# Mutating a Nanobody Against a RelE/ParE Family Toxin

The target is a RelE/ParE family toxin of a type II toxin-antitoxin system from Acidobacteriota.

Target sequence: MHELPLTADDHSVHSRGADTELAEAREWYAHQREDLDLEFMQSIDDAFSRIVANPHQYPNVYRSLRRCVVHRFPFAIFYELAVDEVKVIAVFHSRRDPERWKSRG

Starting nanobody, numbered sequentially: EVQLVESGGGLVQPGGSLRLSCAASGGFGYFDAMGWFRQAPGKEREFVAAILWSSGRTAYADSVKGRFTISADNSKNTAYLQMNSLKPEDTAVYYCAKISLTSGYDWGQGTLVTVSS

Here is the predicted structure of the unmutated complex.
């Protein structure tokens, strides 16, 4: 439904962090329709709340990475769980090539 | 850099109450939360409660549901943990944390809560 310009190939994905991916997505949606960036941010907040509430609820999908689907938008939050801490690795388009997020894990 | 200052710990009898405070020196982004964790001697640090800063959504560990309440005063960058019906097993060093979706966790220095019967 909503398409973002993908960053460059796999080596560019390796060099980017989740905060950059989130900022780029938010900015792209801000230019598409009034308040769409706000709706995106609310959907990310909902996903974040599910992770914080029970970070173990999502099984590993690749090595130590876990995946939480973002509702309404074609994104997922990929994170690792170490001891007491969630470490978000990527906020990535969920229907794109899975090799792009696996190379980060 | 975020600095977190916990206060309100102390010694209390079983069944008693305490209120912990955690003041953050930095601002909060949209995807930030404040959380409380605790660590008893010889145990791993465990999650207690969290409040998402922008939405106000809360989460609690099963062991504290119904007894502990987390809240926030956004104007003071401060989160509070009201602890009621305290039990000896609640004895621990309580740490607040600022949890950022994109930058991970920043930790306070901890405040000791002792519940002795």
């Amino acid at each position: 439904m909503h398409e973002l310009p993908l960053t460059a190939d796999d080596h560019s994905v390796h060099s980017r962090g989740a905060d950059t991916e989130l900022a780029e997505a938010r900015e792209w949606y801000a230019h598409q329709r009034e308040d769409l960036d706000l709706e995106f941010m609310q959907s990310i907040d909902d996903a974040f709340s599910r992770i914080v509430a029970n970070p173990h609820q999502y099984p590993n999908v690749y090595r130590s990475l876990r995946r939480c689907v973002v509702h309404r938008f074609p994104f997922a939050i990929f994170y690792e769980l170490a001891v007491d801490e969630v470490k978000v690795i990527a906020v990535f388009h969920s229907r794109r090539d899975p090799e792009r997020w696996k190379s980060r894990g | 850099e975020v600095q977190l200052v916990e206060s309100g710990g102390g010694l209390v009898q079983p069944g008693g109450s305490l209120r912990l405070s955690c003041a953050a020196s930095g601002g909060f982004g949209y995807f930030d939360a404040m959380g409380w964790f605790r660590q008893a001697p010889g145990k791993e640090r465990e999650f207690v409660a969290a409040i998402l800063w922008s939405s106000g959504r809360t989460a609690y560990a099963d062991s504290v549901k119904g007894r502990f309440t987390i809240s926030a005063d956004n104007s003071k960058n401060t989160a509070y943990l009201q602890m009621n019906s305290l039990k000896p097993e609640d004895t621990a060093v309580y740490y607040c944390a600022k949890i950022s979706l994109t930058s991970g966790y920043d930790w306070g220095q901890g405040t000791l809560v002792t519940v002795s019967s």

All structures and binding outcomes here are computed predictions, not measurements.

## 1. Ser100 to Trp

Ser100, in the nanobody's CDR3, only grazes target Phe48. Replacing it with Trp gives a predicted loss, so the starting sequence remains the working design. The indole merely brushes target Val86, apparently adding bulk without finding a surface to cover.

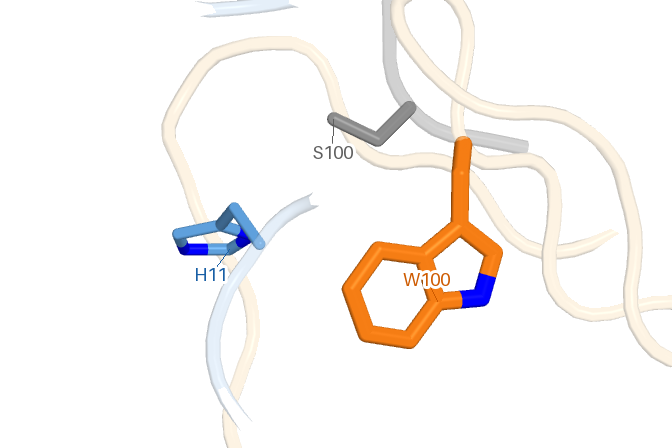
Ser100 to Trp with target His11; the old side chain is gray, the new one orange and target residues blue. Throughout, dashed lines are the polar contacts of just the one model drawn; some don't hold up in repeat predictions, and the text doesn't count them.

## 2. Thr102 to Glu

Thr102 in CDR3 rests against target Asp19. With Glu, predicted binding is essentially unchanged, and the mutation is not kept. Glu102 lies against the same aspartate; its flexibility may keep the like charges apart.

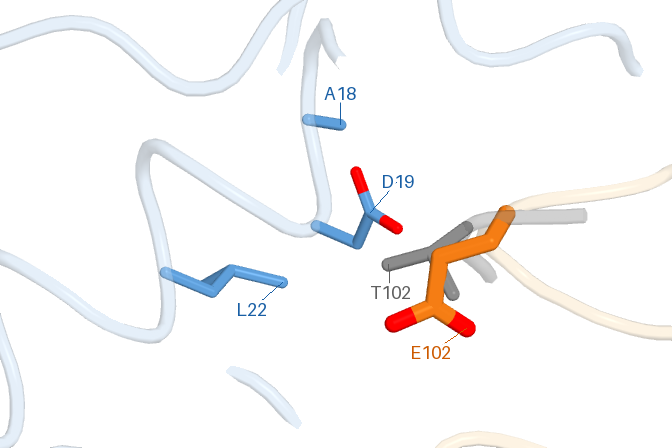
Thr102 to Glu with target Ala18, Asp19 and Leu22.

## 3. Ala59 to Ser and Ser100 to Asn

Ala59 in CDR2 lightly touches target Ala53, as Ser100 does target Phe48. Together the mutations bring a large predicted gain, and this mutant becomes the working design.

Both new residues remain peripheral: Ser59 skims target Ser49 and Ala53, and Asn100 skims target Val86. Elsewhere, binder Tyr30 gains packing against target Leu22 and Phe48, while binder Phe31, Leu52 and Ser55 give up contacts. The benefit may be indirect, through better seating of CDR1, but this mutant cannot separate the two mutations.

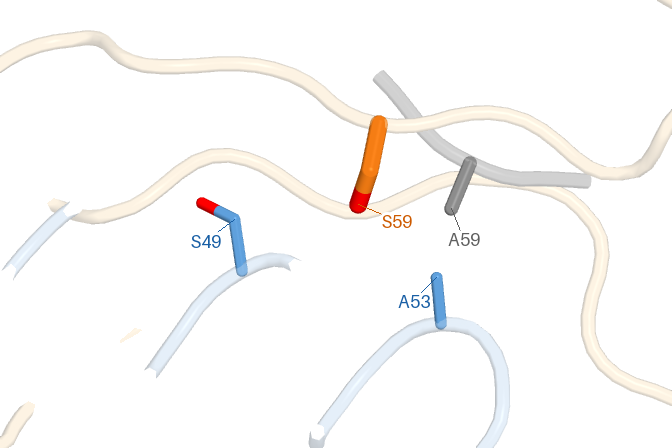
Ala59 to Ser with target Ser49 and Ala53.

## 4. Tyr30 to Phe and Ile99 to Tyr

Tyr30 in CDR1 now lies against target Leu22, Met41, Asp45 and Phe48, and hydrogen-bonds to Asp45. Ile99 in CDR3 just reaches target Val52. The predicted loss is large, and the mutant cannot be placed reliably on the target. Removing the hydroxyl at 30, crowding position 99, or both could be responsible.

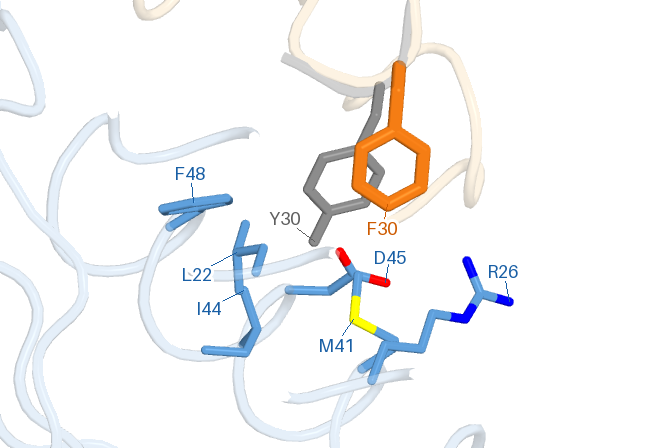
Tyr30 to Phe, overlaid on the working design's pose, with target Leu22, Met41, Asp45 and Phe48.

## 5. Phe31 to Leu

Phe31 in CDR1 covers Ala18, Asp19, Leu22 and Phe48 on the target's helices. Leu causes a large predicted loss. It keeps most of these contacts but misses Ala18, and binder Tyr30 comes off target Phe48. The flat ring probably both fills this surface and supports its neighbor.

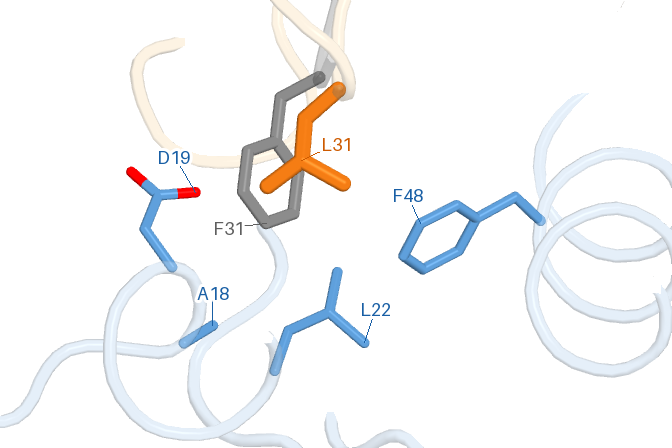
Phe31 to Leu with target Ala18, Asp19, Leu22 and Phe48.

## 6. Phe31 to Ile

The same ring, spanning target Ala18, Asp19, Leu22 and Phe48, now gives way to a β-branched side chain. Again a large loss is predicted. Ile31 retains only target Phe48, which binder Tyr30 once more leaves. As with Leu, a regained hydrogen bond from binder Ser55 to target Asp45 does not compensate. Hydrophobicity alone seems insufficient at 31.

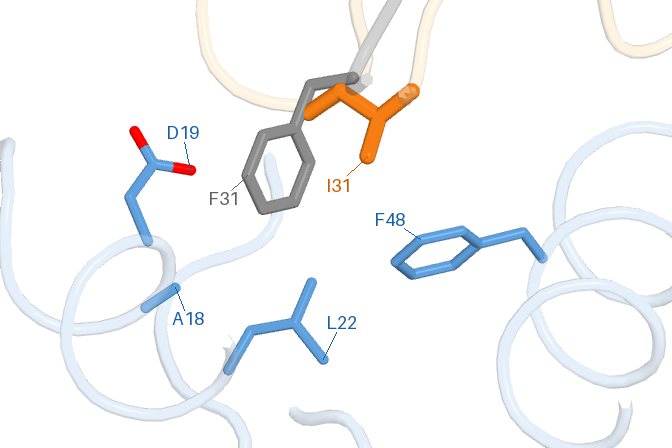
Phe31 to Ile with target Ala18, Asp19, Leu22 and Phe48.

## 7. Arg57 to Tyr and Tyr105 to Phe

Arg57 in CDR2 lies along target Asp45, Asp46 and Ser49. Tyr105 in CDR3 sits against target strand residues Glu85 and Val86, hydrogen-bonding to the Val86 backbone and, through its own backbone, to Glu85. The pair produces a large predicted loss.

Tyr57 keeps only target Ser49. Phe105 still packs but loses the hydrogen bonds, and binder Trp107 loses its bond to target Glu85. Lost polar interactions are a plausible cause, although either mutation could dominate.

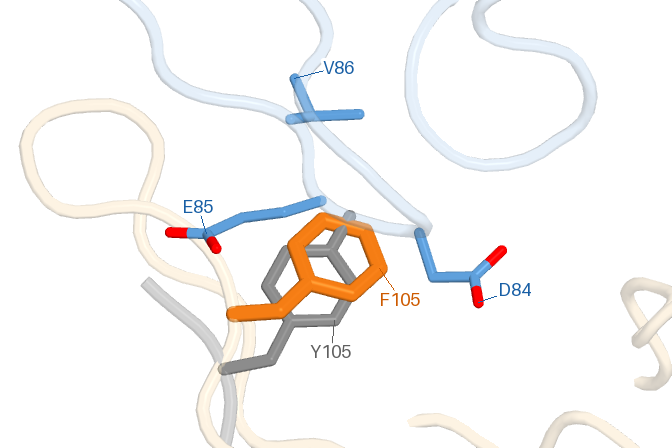
Tyr105 to Phe with target Asp84, Glu85 and Val86.

## 8. Ser55 to Gly and Leu101 to Val

Ser55 in CDR2 grazes target Asp45. Leu101 in CDR3 nestles among target Phe48, Val86 and Val88, with a backbone-to-backbone hydrogen bond to Val88. This mutant shows a large predicted loss.

Gly55 has no lasting contact, while Val101 keeps leucine's partners, so local contacts explain little. Binder Tyr30, however, leaves target Leu22 and Phe48. A looser CDR2 or a shorter side chain at 101 may alter how the loops sit.

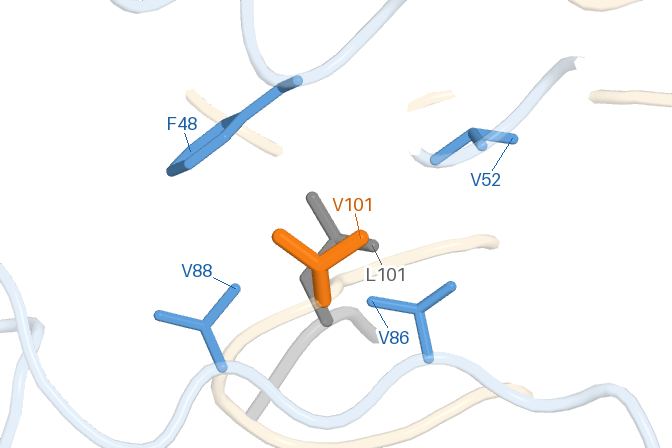
Leu101 to Val with target Phe48, Val52, Val86 and Val88.

## 9. Arg57 to Pro and Leu101 to Gly

Arg57 contacts the target helix around Asp46, and Leu101 bridges target Phe48 and the strand valines. Changing both leads to a large predicted loss. Pro57 only skims target Asp45 and Ser49. Gly101 preserves the backbone bond to target Val88 but none of the packing. Binder Phe31 picks up target Ile44, Val88 and Val91, perhaps moving toward the vacated space without making up for it.

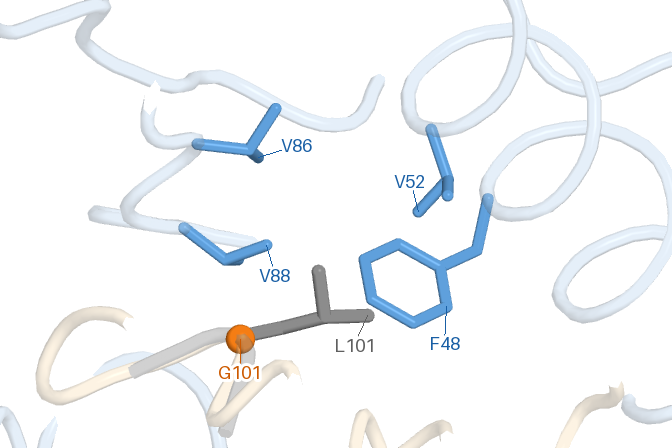
Leu101 to Gly with target Phe48, Val52, Val86 and Val88.

## 10. Tyr30 to Ile and Thr102 to Trp

Tyr30 packs across the target's helices and bonds to Asp45, whereas Thr102 now just brushes target Ala18 and Val88. The result is a large predicted loss.

Trp102 packs broadly, against target Ala18, Asp19, Leu22, Phe48, Val88 and Val91, but Ile30 scarcely reaches target Arg26 and Met41. Losing the tyrosine may outweigh the new packing, or the indole may itself intrude on surface used by CDR1.

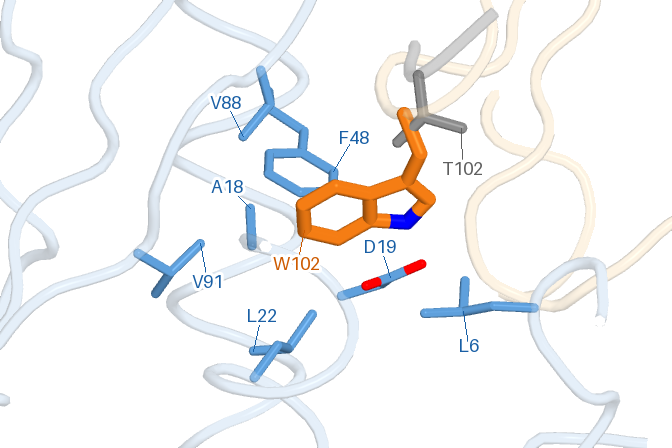
Thr102 to Trp with target Ala18, Asp19, Leu22, Phe48, Val88 and Val91.

## 11. Arg57 to Asn

Arg57 rests on target Asp45, Asp46 and Ser49. Asn yields a predicted gain and joins Ser59 and Asn100 in the working design. It hydrogen-bonds to target Asp46, Ser49 and the backbone of Asp45. A short amide, able to donate and accept hydrogen bonds, seems to fit this helix better than a long, flexible cation, despite the acidic surroundings.

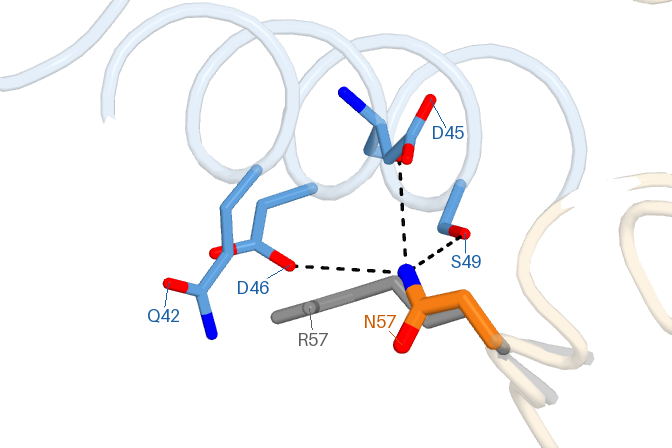
Arg57 to Asn with target Gln42, Asp45, Asp46 and Ser49.

## 12. Tyr105 to Leu

Tyr105 holds target Glu85 and Val86 through packing and hydrogen bonds. A large predicted loss follows the change to Leu, and no dependable binding arrangement emerges. Lacking both ring and hydroxyl, Leu probably cannot secure CDR3 to the strand.

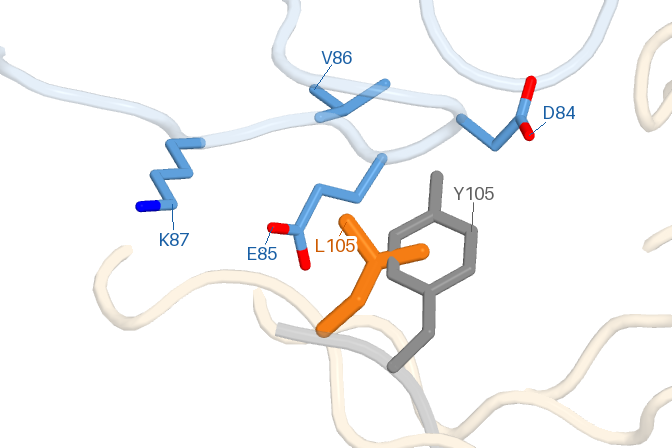
Tyr105 to Leu with target Asp84, Glu85, Val86 and Lys87.

## 13. Phe31 to His and Ser59 to Asn

Phe31 now contacts target Asp19, Leu22 and Phe48, while Ser59 lightly touches target Ser49 and Ala53. The mutations give a predicted loss.

The nanobody shifts. His31 moves to target Met41, Ile44 and Asp45, hydrogen-bonding to the last, and Asn59 bonds to target Ser49 and packs against Ala53. Binder Tyr30 loses target Leu22 and Asp45. His31 may compete with it for the aspartate, though Asn59 could also drive the shift.

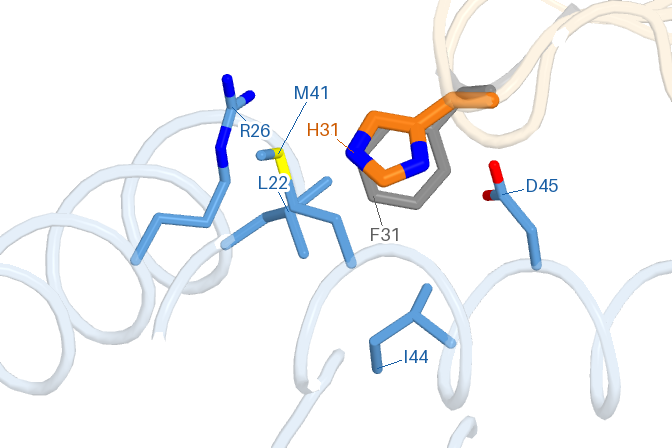
Phe31 to His, with the old binder overlaid on the new pose, beside target Leu22, Met41, Ile44 and Asp45.

## 14. Ser103 to Thr

Ser103 in CDR3 makes glancing contact with target Lys87. Thr is neutral in the prediction and is not carried forward. It has no persistent target contact, and binder Asn57 loses its bond to the target Asp45 backbone. Position 103 probably contributes little directly.

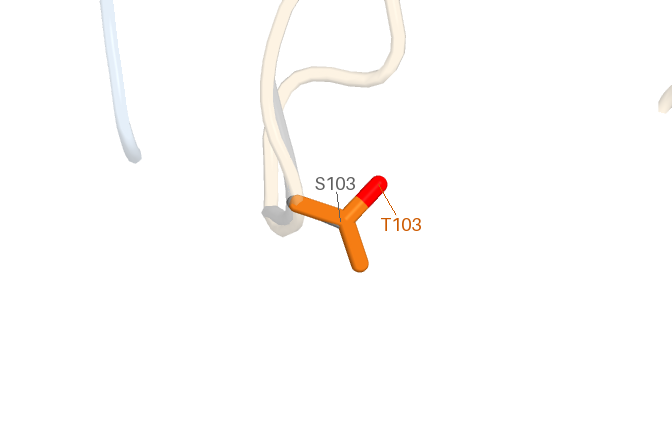
Ser103 to Thr, with no target residue close enough to draw.

## 15. Asn57 to Arg and Asn100 to Ser

Asn57 bonds to target Asp45, Asp46 and Ser49, and Asn100 grazes target Val86. Restoring both starting residues incurs a large predicted loss.

Arg57 forms a salt bridge with target Asp46, and Ser100 still grazes Val86, but binder Tyr30 loses target Leu22 and Asp45. The difference exceeds that between Arg57 and Asn57 alone in mutant 11, suggesting that Asn100 matters too, perhaps by shaping CDR3.

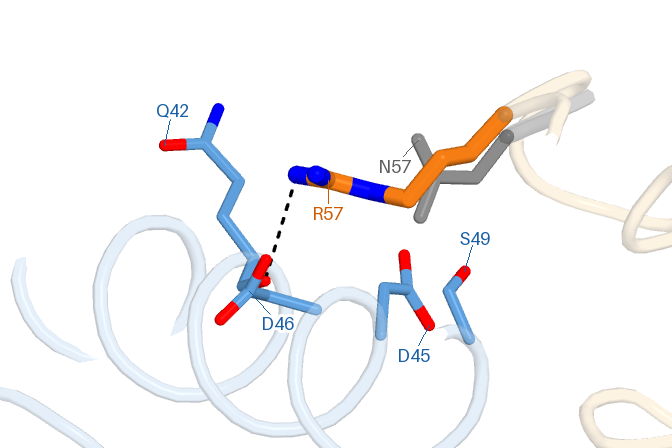
Asn57 to Arg with target Gln42, Asp45, Asp46 and Ser49.

## 16. Tyr105 to Ser

Tyr105, packed and bonded against target Glu85 and Val86, is exchanged for a much smaller hydroxyl-bearing residue. The predicted loss is large. Ser105 hardly reaches target Glu85, the nanobody shifts, and binder Tyr30 loses target Leu22, Phe48 and its bond to Asp45. A hydroxyl apparently needs the ring to position it.

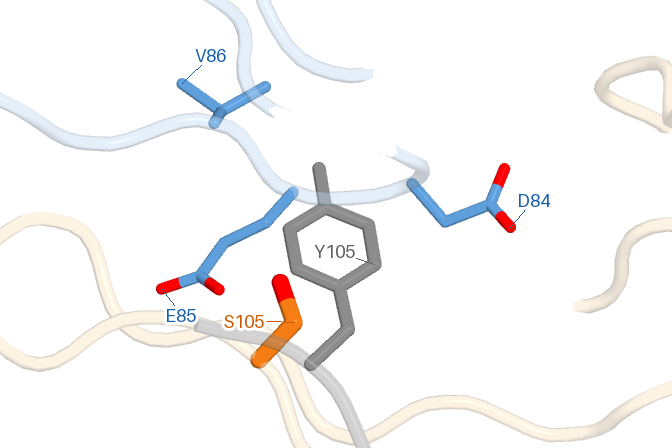
Tyr105 to Ser with target Asp84, Glu85 and Val86.

## The final design and what the target favors

The best design is mutant 11, carrying Arg57 to Asn, Ala59 to Ser and Ser100 to Asn. It shows a large predicted gain over the start, with a confidently modelled interface.

Final sequence: EVQLVESGGGLVQPGGSLRLSCAASGGFGYFDAMGWFRQAPGKEREFVAAILWSSGNTSYADSVKGRFTISADNSKNTAYLQMNSLKPEDTAVYYCAKINLTSGYDWGQGTLVTVSS

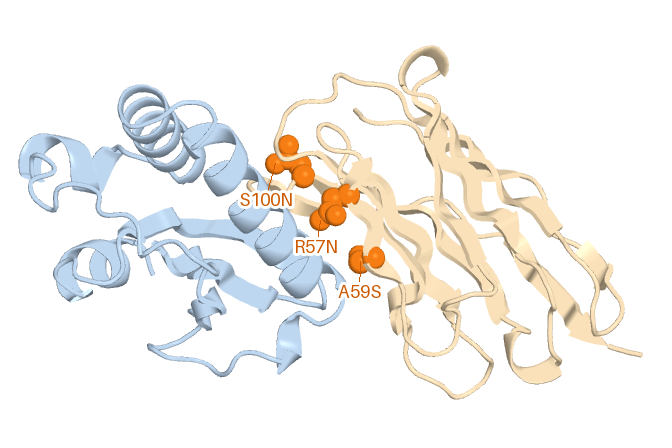
The final complex, with the target pale blue, the binder pale orange and the side chains that differ from the start as orange spheres.

On the target's helices, the predictions favor aromatic binder residues, Tyr30 and Phe31, over target Leu22 and Phe48, with Tyr30 also bonding to Asp45. They favor a short amide at binder position 57, facing target Asp46 and Ser49. Binder Leu52 and framework Phe47 add packing, although neither is varied here.

Along the target's strand, they favor Leu at binder position 101, combining hydrophobic packing with a backbone bond to target Val88. They also favor Tyr at 105, engaging target Glu85 and Val86 while binder Trp107 bonds to Glu85. At the binder's margins, Ser59 and Asn100 are best kept together.

The predictions argue against aliphatic replacements for Phe31, smaller residues at 105 and Trp at 100. Above all, they discourage trading established packing for new contacts: many losing mutants add an interaction somewhere while loosening Tyr30.